Reshaping a minibinder against an EAL domain-containing protein

The starting design was a 76-residue minibinder that laid two helices against an EAL domain-containing protein from Hydrogenivirga sp. 128-5-R1-1. All structures here were modeled, and every verdict on binding was computed from them rather than measured.

Target sequence: MGVYRGDKRVGYEIFFGMEARNFPPREDLVNLHRNILFVKDRKDGFLLFLNVNLPTLIEEEDRLRELFRESEDIPFIAVLELTLEEIKEAFSKDAGELERVLNTARYEFPAPISFSGVSLTFEDYDLVRRFSPDYVKVSIKELSCLSPEAIETFVVMFEENTKSAVVFTHVESEEEFKKVPEEALWLGYYEEKLLKLNRSRL

Starting binder sequence: MTVQEKMYEVLDEIRKLPKFIAENNPDPQQAARFFIKAKKSVRKARENGDLELLEEVLEAARELAEEVEEALEAAQ

Predicted starting complex, target first:
């Protein structure tokens, strides 16, 4: 699936379905490598969101370093994405170890970090602010009752307070697309409509 | 300022580059190529304790962000 700013593709996120979140670390590494190979010859983007399971990040740190080193010349910025659900579970178990593992990835691979499945609760906001991922995935549906102007104000305030860039997910209609601020990244099935419109324009 | 502290500052700055890359940039992978070169330079600077190299990378990141901003304004 393409990642967009406005009507322009800026990257990719490749999904293997919900079962990808349950892969043992070795299979997770194979999938990460496959995603990197998918973009190696692409010219229409520079961001790659890599969904990784937290056990892989903990248990296979050295193999991840090697993967990032071996693929370092591929012209995409590989962002490691973790679900906020995994972050919550790890935080309740050992917050200090979680922080160490994320900082190792961020500063030693190095790789930007993304949290997915973020809701607009105080709990989620506190975790985002504490760990300051580079990207946060928020469903546009969470803000469906707000005007475009209110959503833009929310994004500006959220990004200033957390230091995280908001990426809107589940953008499926023109109405929802029009609510995405110009500076925000997004992804969702609305991309199919953009591709159709671009093909009809000559 | 320590090498590690300067390294963190450089890495924090280059991770912000995607936010400054214009969609109308004729080469959408410009930020990624800079990120690749910057990571290699940071690794070399860490190994050698080279604060000057880290400062050069930081300045280059800021210059790239400024160039992208100027290109966006010109396209409007």

On the binder's first helix, Tyr8, Leu11 and Asp12 gathered around target Tyr107, while Arg15 and Lys19 formed salt bridges with target Asp134 and Glu159, respectively. On the second, Ala31, Ala32 and Phe35 covered a hydrophobic patch that included target Phe46, Pro75 and Ile77. Farther along, binder Lys40 and Arg43 paired with target Asp73 and Glu72.

The first candidate put valine in place of Pro28, and it ranked better. Near the start of the second helix, proline had only grazed target Gly45 and Phe46. Valine settled against both and against Asp44, and the backbone of binder Pro26 gained a hydrogen bond to target Lys8. A branched side chain on a less constrained backbone probably fitted this loop more closely. This became the parent sequence, the basis for further swaps and comparisons.

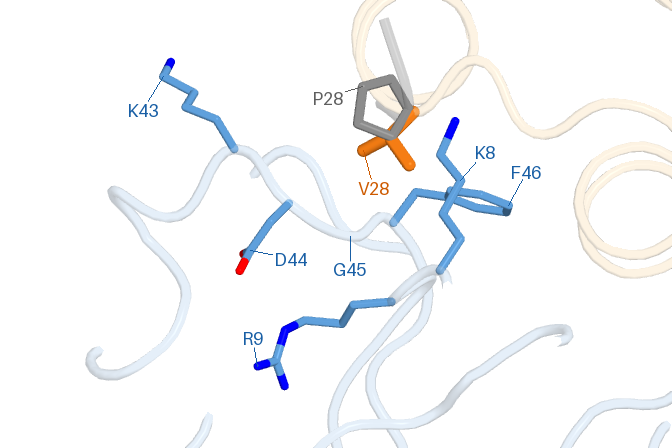
Valine (orange) in place of Pro28 (gray), with target residues including Asp44, Gly45 and Phe46 in blue. Throughout, dashed lines are the polar contacts of just the one model drawn; the text goes by what most predictions agree on, which may be fewer bonds.

With alanine in place of Lys40 and glutamine in place of Arg43, predicted binding was greatly reduced. The binder could no longer be placed reliably. The old side chains had bridged to target Asp73 and Glu72, so positive charge facing this acidic loop probably mattered, although neither swap was tested alone.

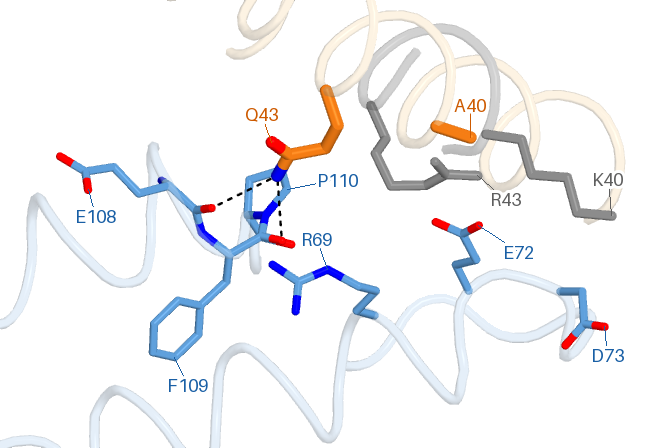
Alanine in place of Lys40 and glutamine in place of Arg43, with target Arg69, Glu72 and Asp73.

Methionine in place of Arg15 and leucine in place of Val28 left predicted binding essentially unchanged. Methionine gave up the salt bridge to target Asp134, but removed a positive charge beside Arg106 and lay along Pro110, Ala111 and Pro112. Leucine kept target Phe46 while trading Asp44 and Gly45 for Val10. Gains and losses may have balanced, and neither swap was kept.

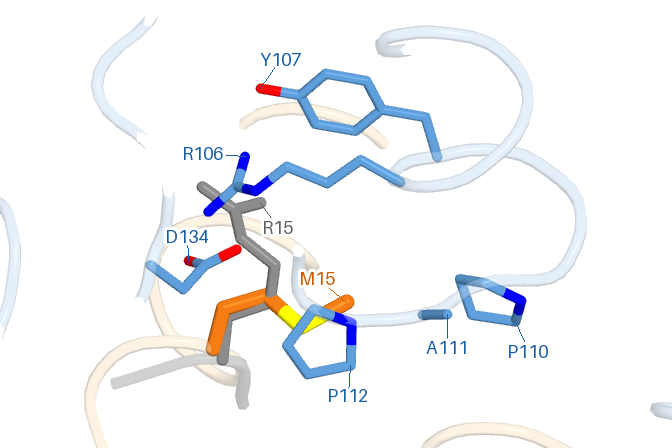
Methionine in place of Arg15, with target Arg106, Pro110, Pro112 and Asp134.

A candidate with glutamine in place of Asp27 and tryptophan in place of Phe35 ranked worse. Position 27, in the binder's loop, had no lasting target contact in either form. Tryptophan kept target Ile77 and reached Pro112 but lost Phe46, suggesting that the larger ring sat less well on the hydrophobic patch.

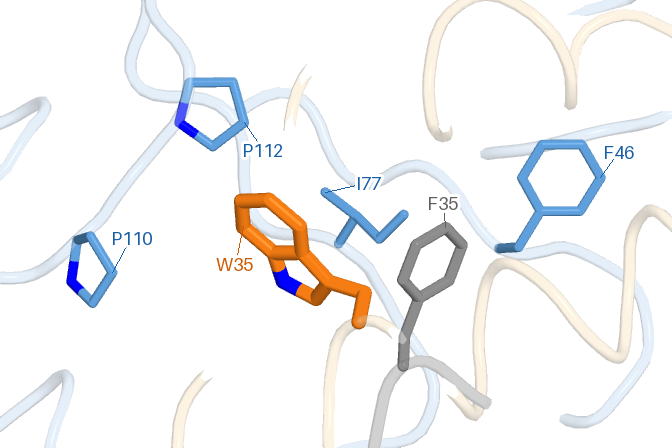
Tryptophan in place of Phe35, with target Phe46, Ile77 and Pro112.

Lysine in place of Val28, together with leucine in place of Phe35, brought a large predicted loss. Lysine touched target Phe46 but not Asp44 or Gly45, while leucine held Ile77 and let go of Phe46. Thinner coverage of this target loop was a plausible cause, and either swap could have contributed.

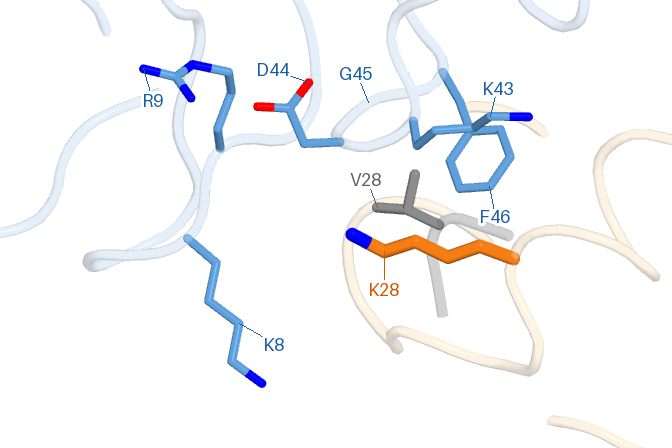
Lysine in place of Val28, with target Asp44, Gly45 and Phe46.

The candidate carrying lysine in place of Leu11 and leucine in place of Glu23 ranked far worse. Its model gave no dependable binding position. Leu11 had rested on target Tyr107 and Pro110, a largely nonpolar surface where a charge would probably be costly. Glu23 had contacted target Arg5 and Glu183, however, so the loss could not be assigned to lysine alone.

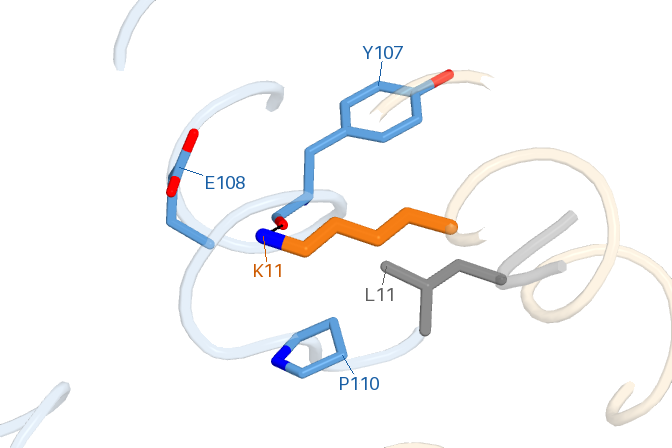
Lysine in place of Leu11, with target Tyr107, Glu108 and Pro110.

With serine in place of Arg15 and leucine in place of Ala32, the design was expected to be a much weaker binder. How it sat was uncertain. Serine was presumably too short to replace arginine's contacts with target Pro112 and Asp134, and leucine may have crowded the spot where alanine had met target Pro75.

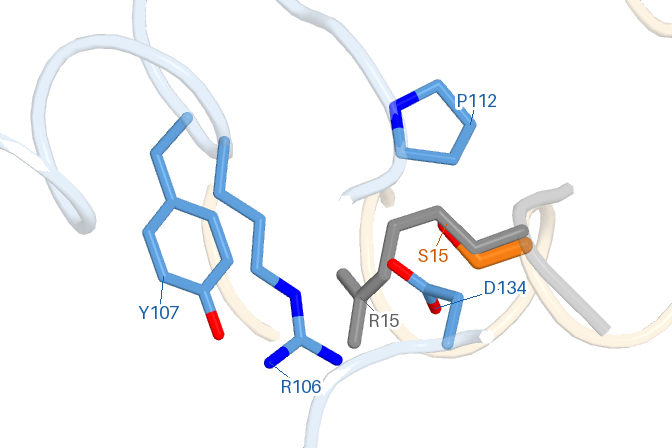
Serine in place of Arg15, with target Arg106, Pro112 and Asp134.

Glutamine in place of Arg15, again with leucine in place of Ala32, was predicted to bind worse than the parent sequence. Glutamine hydrogen-bonded to target Arg106, and leucine spread from Pro75 onto Phe76 and Ile77. Yet the salt bridges to target Asp134 and Glu159 disappeared, and binder Pro18 left target Phe46 and Leu47. The new contacts may have come at the cost of the first helix's seating.

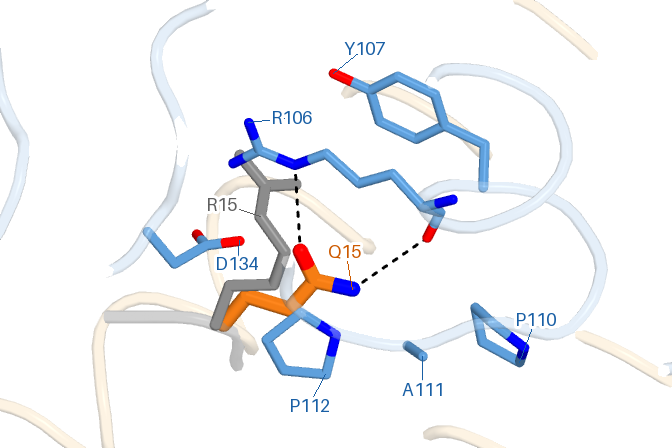
Glutamine in place of Arg15, with target Arg106, Pro112 and Asp134.

Arginine in place of Met7 and glutamate in place of Gln29 produced a predicted gain. Early in the first helix, methionine had merely brushed target Tyr107. Arginine hydrogen-bonded to that residue's backbone and formed a salt bridge with target Glu108. Position 29 made only glancing contact with target Lys43 before and after. The clearer change was at position 7, but the effects were never separated. Both swaps joined Val28 in the parent sequence.

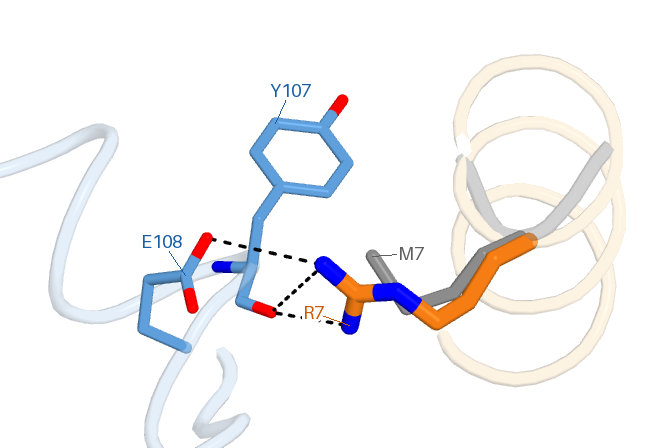
Arginine in place of Met7, with target Tyr107 and Glu108.

Leucine in place of Phe35, this time alone, ranked far worse. Leucine still touched target Phe46 and Ile77, so the contacts did not explain the drop. A flat aromatic ring may have filled the space better than a smaller, branched side chain. Phenylalanine stayed.

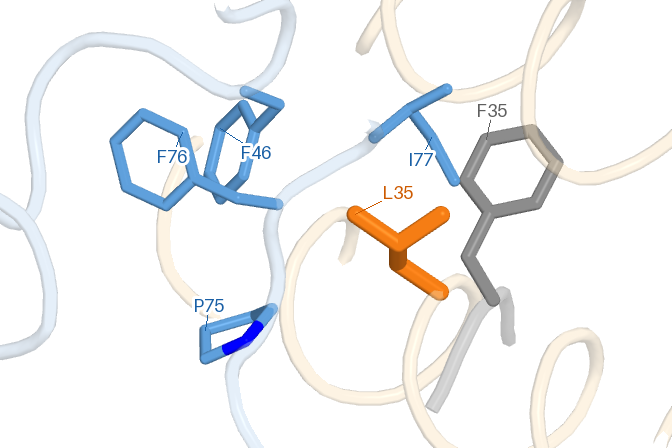
Leucine in place of Phe35, with target Phe46, Pro75, Phe76 and Ile77.

Predicted binding was sharply reduced by glutamate in place of Arg15 and tyrosine in place of Ala22, and no trustworthy arrangement emerged. Glutamate would have put a negative charge near target Asp134, arginine's former partner. Tyrosine may have been too bulky for the spot where alanine had touched target Val10.

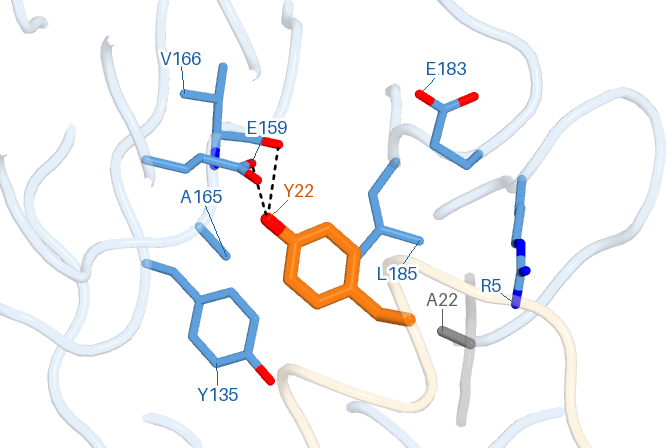
Tyrosine in place of Ala22, with target Arg5, Tyr135 and Leu185.

With tyrosine in place of Ile21 and arginine in place of Lys39, the design was predicted to bind worse. Tyrosine kept target Phe46 and added Arg5 and Val10. Arginine preserved lysine's hydrogen bonds to the target backbone at Glu72, Ile74 and Phe76, and also reached Pro110. Elsewhere, binder Lys19 lost its salt bridge to target Glu159 and binder Ala22 lost target Val10, which may have helped offset the additions.

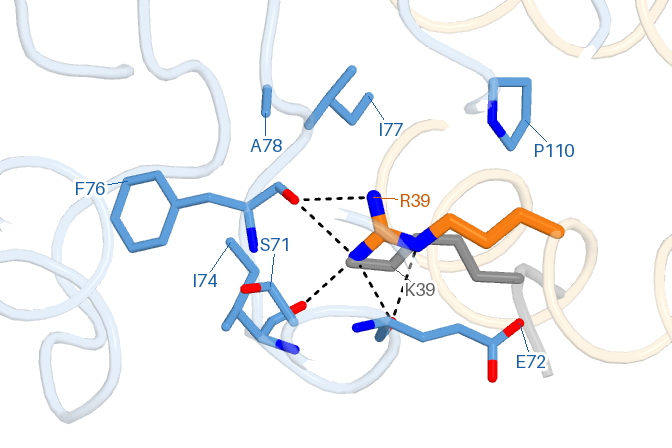
Arginine in place of Lys39, with target Glu72, Ile74, Phe76 and Pro110.

Leucine in place of Pro18 and valine in place of Ile36 improved predicted binding. Leucine met target Ile77, whereas proline had touched Phe46 and Leu47. Valine kept target Asp73 and Pro75 but released Ile74, and binder Lys19 shifted from target Glu159 to Asp134 and Tyr135. Removing a proline from within the first helix may have steadied it, though valine's share was unknown. Both swaps were carried forward.

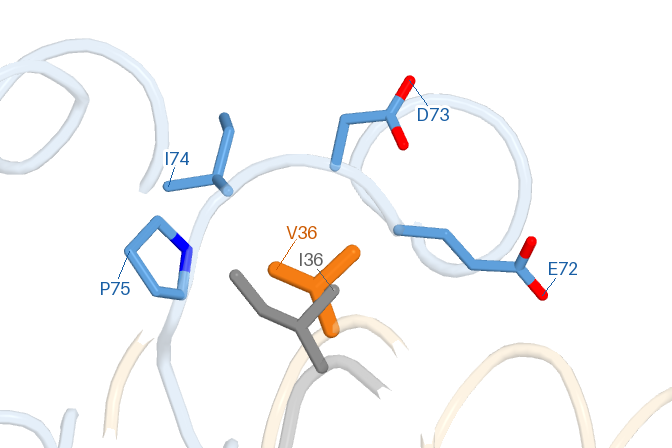
Valine in place of Ile36, with target Asp73, Ile74 and Pro75.

A candidate with serine in place of Asp12 and leucine in place of Ala32 ranked far worse. Its placement on the target was unresolved. Asp12 had hydrogen-bonded to target Tyr107, and Ala32 had sat against target Phe46 and Pro75. Leucine at 32 had now accompanied a loss with three different partner swaps, which suggested limited room without proving it.

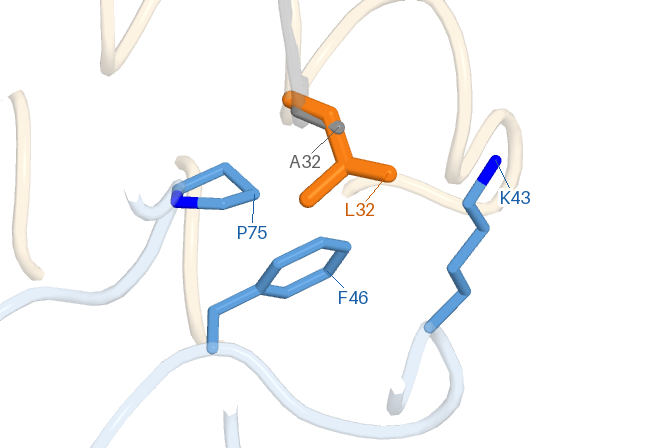
Leucine in place of Ala32, with target Lys43, Phe46 and Pro75.

With valine in place of Lys19 and lysine in place of Glu23, the design was expected to be a stronger binder. Valine kept target Tyr135 and exchanged Asp134 for the nonpolar Ala165. At the end of the first helix, Lys23 gave up glutamate's contacts with target Tyr135 and Leu185, forming a salt bridge with Glu159 and a hydrogen bond from its backbone to Arg5. Together the swaps seemed to match nonpolar and charged groups to better partners, and both entered the parent sequence.

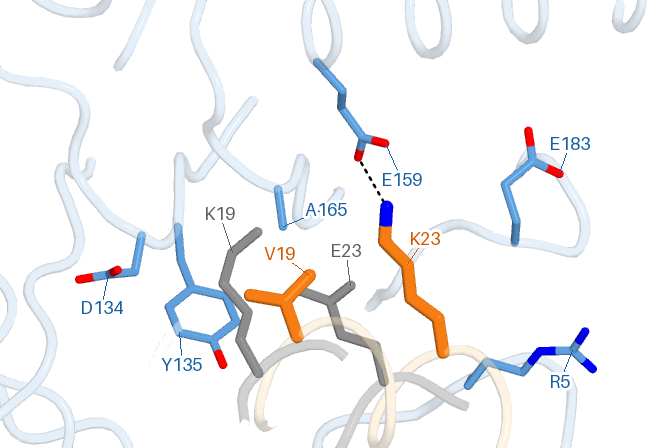
Valine in place of Lys19 and lysine in place of Glu23, with the old binder overlaid on the new pose beside target Arg5, Tyr135, Glu159 and Ala165.

Isoleucine in place of Leu11 ranked about the same and was not adopted. Both side chains lay against target Tyr107 and Pro110, suggesting that this surface accepted either hydrophobic shape. Binder Pro26 lost its backbone hydrogen bond to target Lys8 without evident cost.

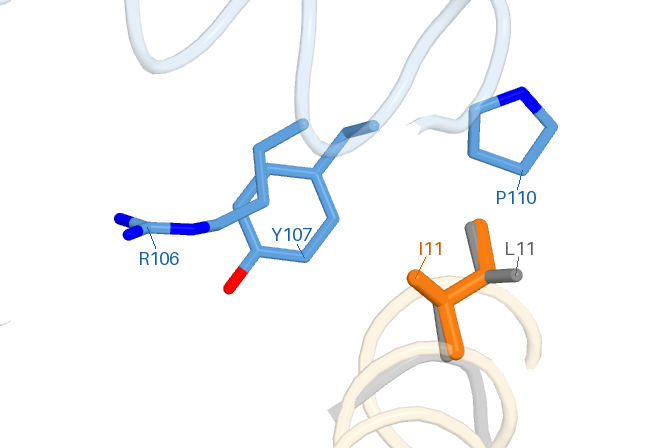
Isoleucine in place of Leu11, with target Arg106, Tyr107 and Pro110.

Phenylalanine in place of Ala22, combined with leucine in place of Phe35, gave a large predicted loss. Alanine had touched target Phe46 and Leu185, while the new ring reached Val10, Phe46, Leu47 and Ile77. Binder positions 18, 21 and 35 all lost target Phe46. Because leucine at 35 had already been costly alone, the result showed only that the ring at 22 did not compensate.

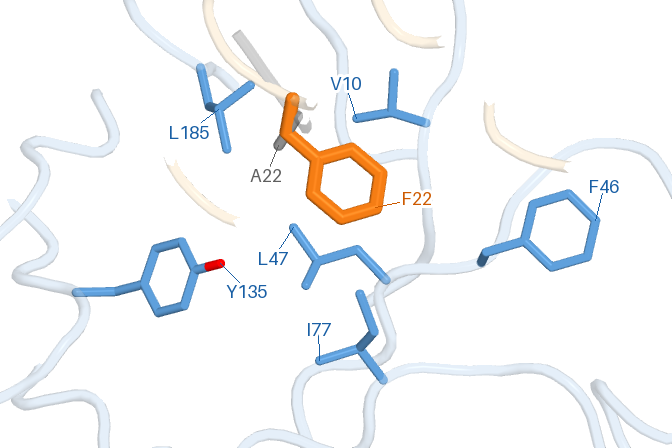
Phenylalanine in place of Ala22, with target Val10, Phe46, Leu47 and Ile77.

The best design overall carried Arg7, Leu18, Val19, Lys23, Val28, Glu29 and Val36. It ranked far better than the starting design, and its interface was modeled with confidence.

Final binder sequence: MTVQEKRYEVLDEIRKLLVFIAKNNPDVEQAARFFVKAKKSVRKARENGDLELLEEVLEAARELAEEVEEALEAAQ

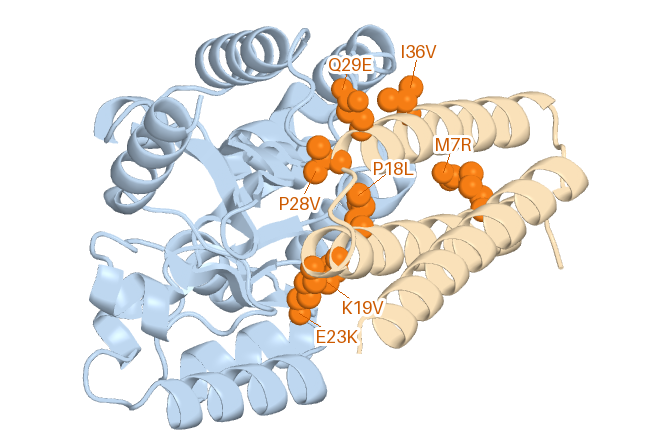
The whole final complex, with the target in pale blue, the binder in pale orange and side chains that differ from the start as orange spheres.

The predictions favored a binder that covered target Phe46, Leu47, Pro75 and Ile77 with closely fitted nonpolar side chains. The firmest evidence, from single swaps, supported phenylalanine at binder position 35 and valine over proline at 28. Leu18, Ile21, Val36 and the alanines at 22, 31 and 32 completed that surface, with Val19 against target Tyr135 and Ala165. A second patch, at target Tyr107 and Pro110, accepted leucine or isoleucine at binder position 11, beside a hydrogen bond from Asp12.

Around these patches, the predictions favored positive side chains facing the target's acids: binder Arg7 with Glu108, Lys23 with Glu159, Lys40 with Asp73 and Arg43 with Glu72. The bridge from binder Arg15 to target Asp134 appeared replaceable by methionine's nonpolar contacts. The clearest thing to avoid was leucine at 35. Paired swaps also cautioned, less conclusively, against tryptophan there, added bulk at 22 or 32, lysine at 11 or 28, serine, glutamine or glutamate at 15, and removing the charges at 40 and 43 together.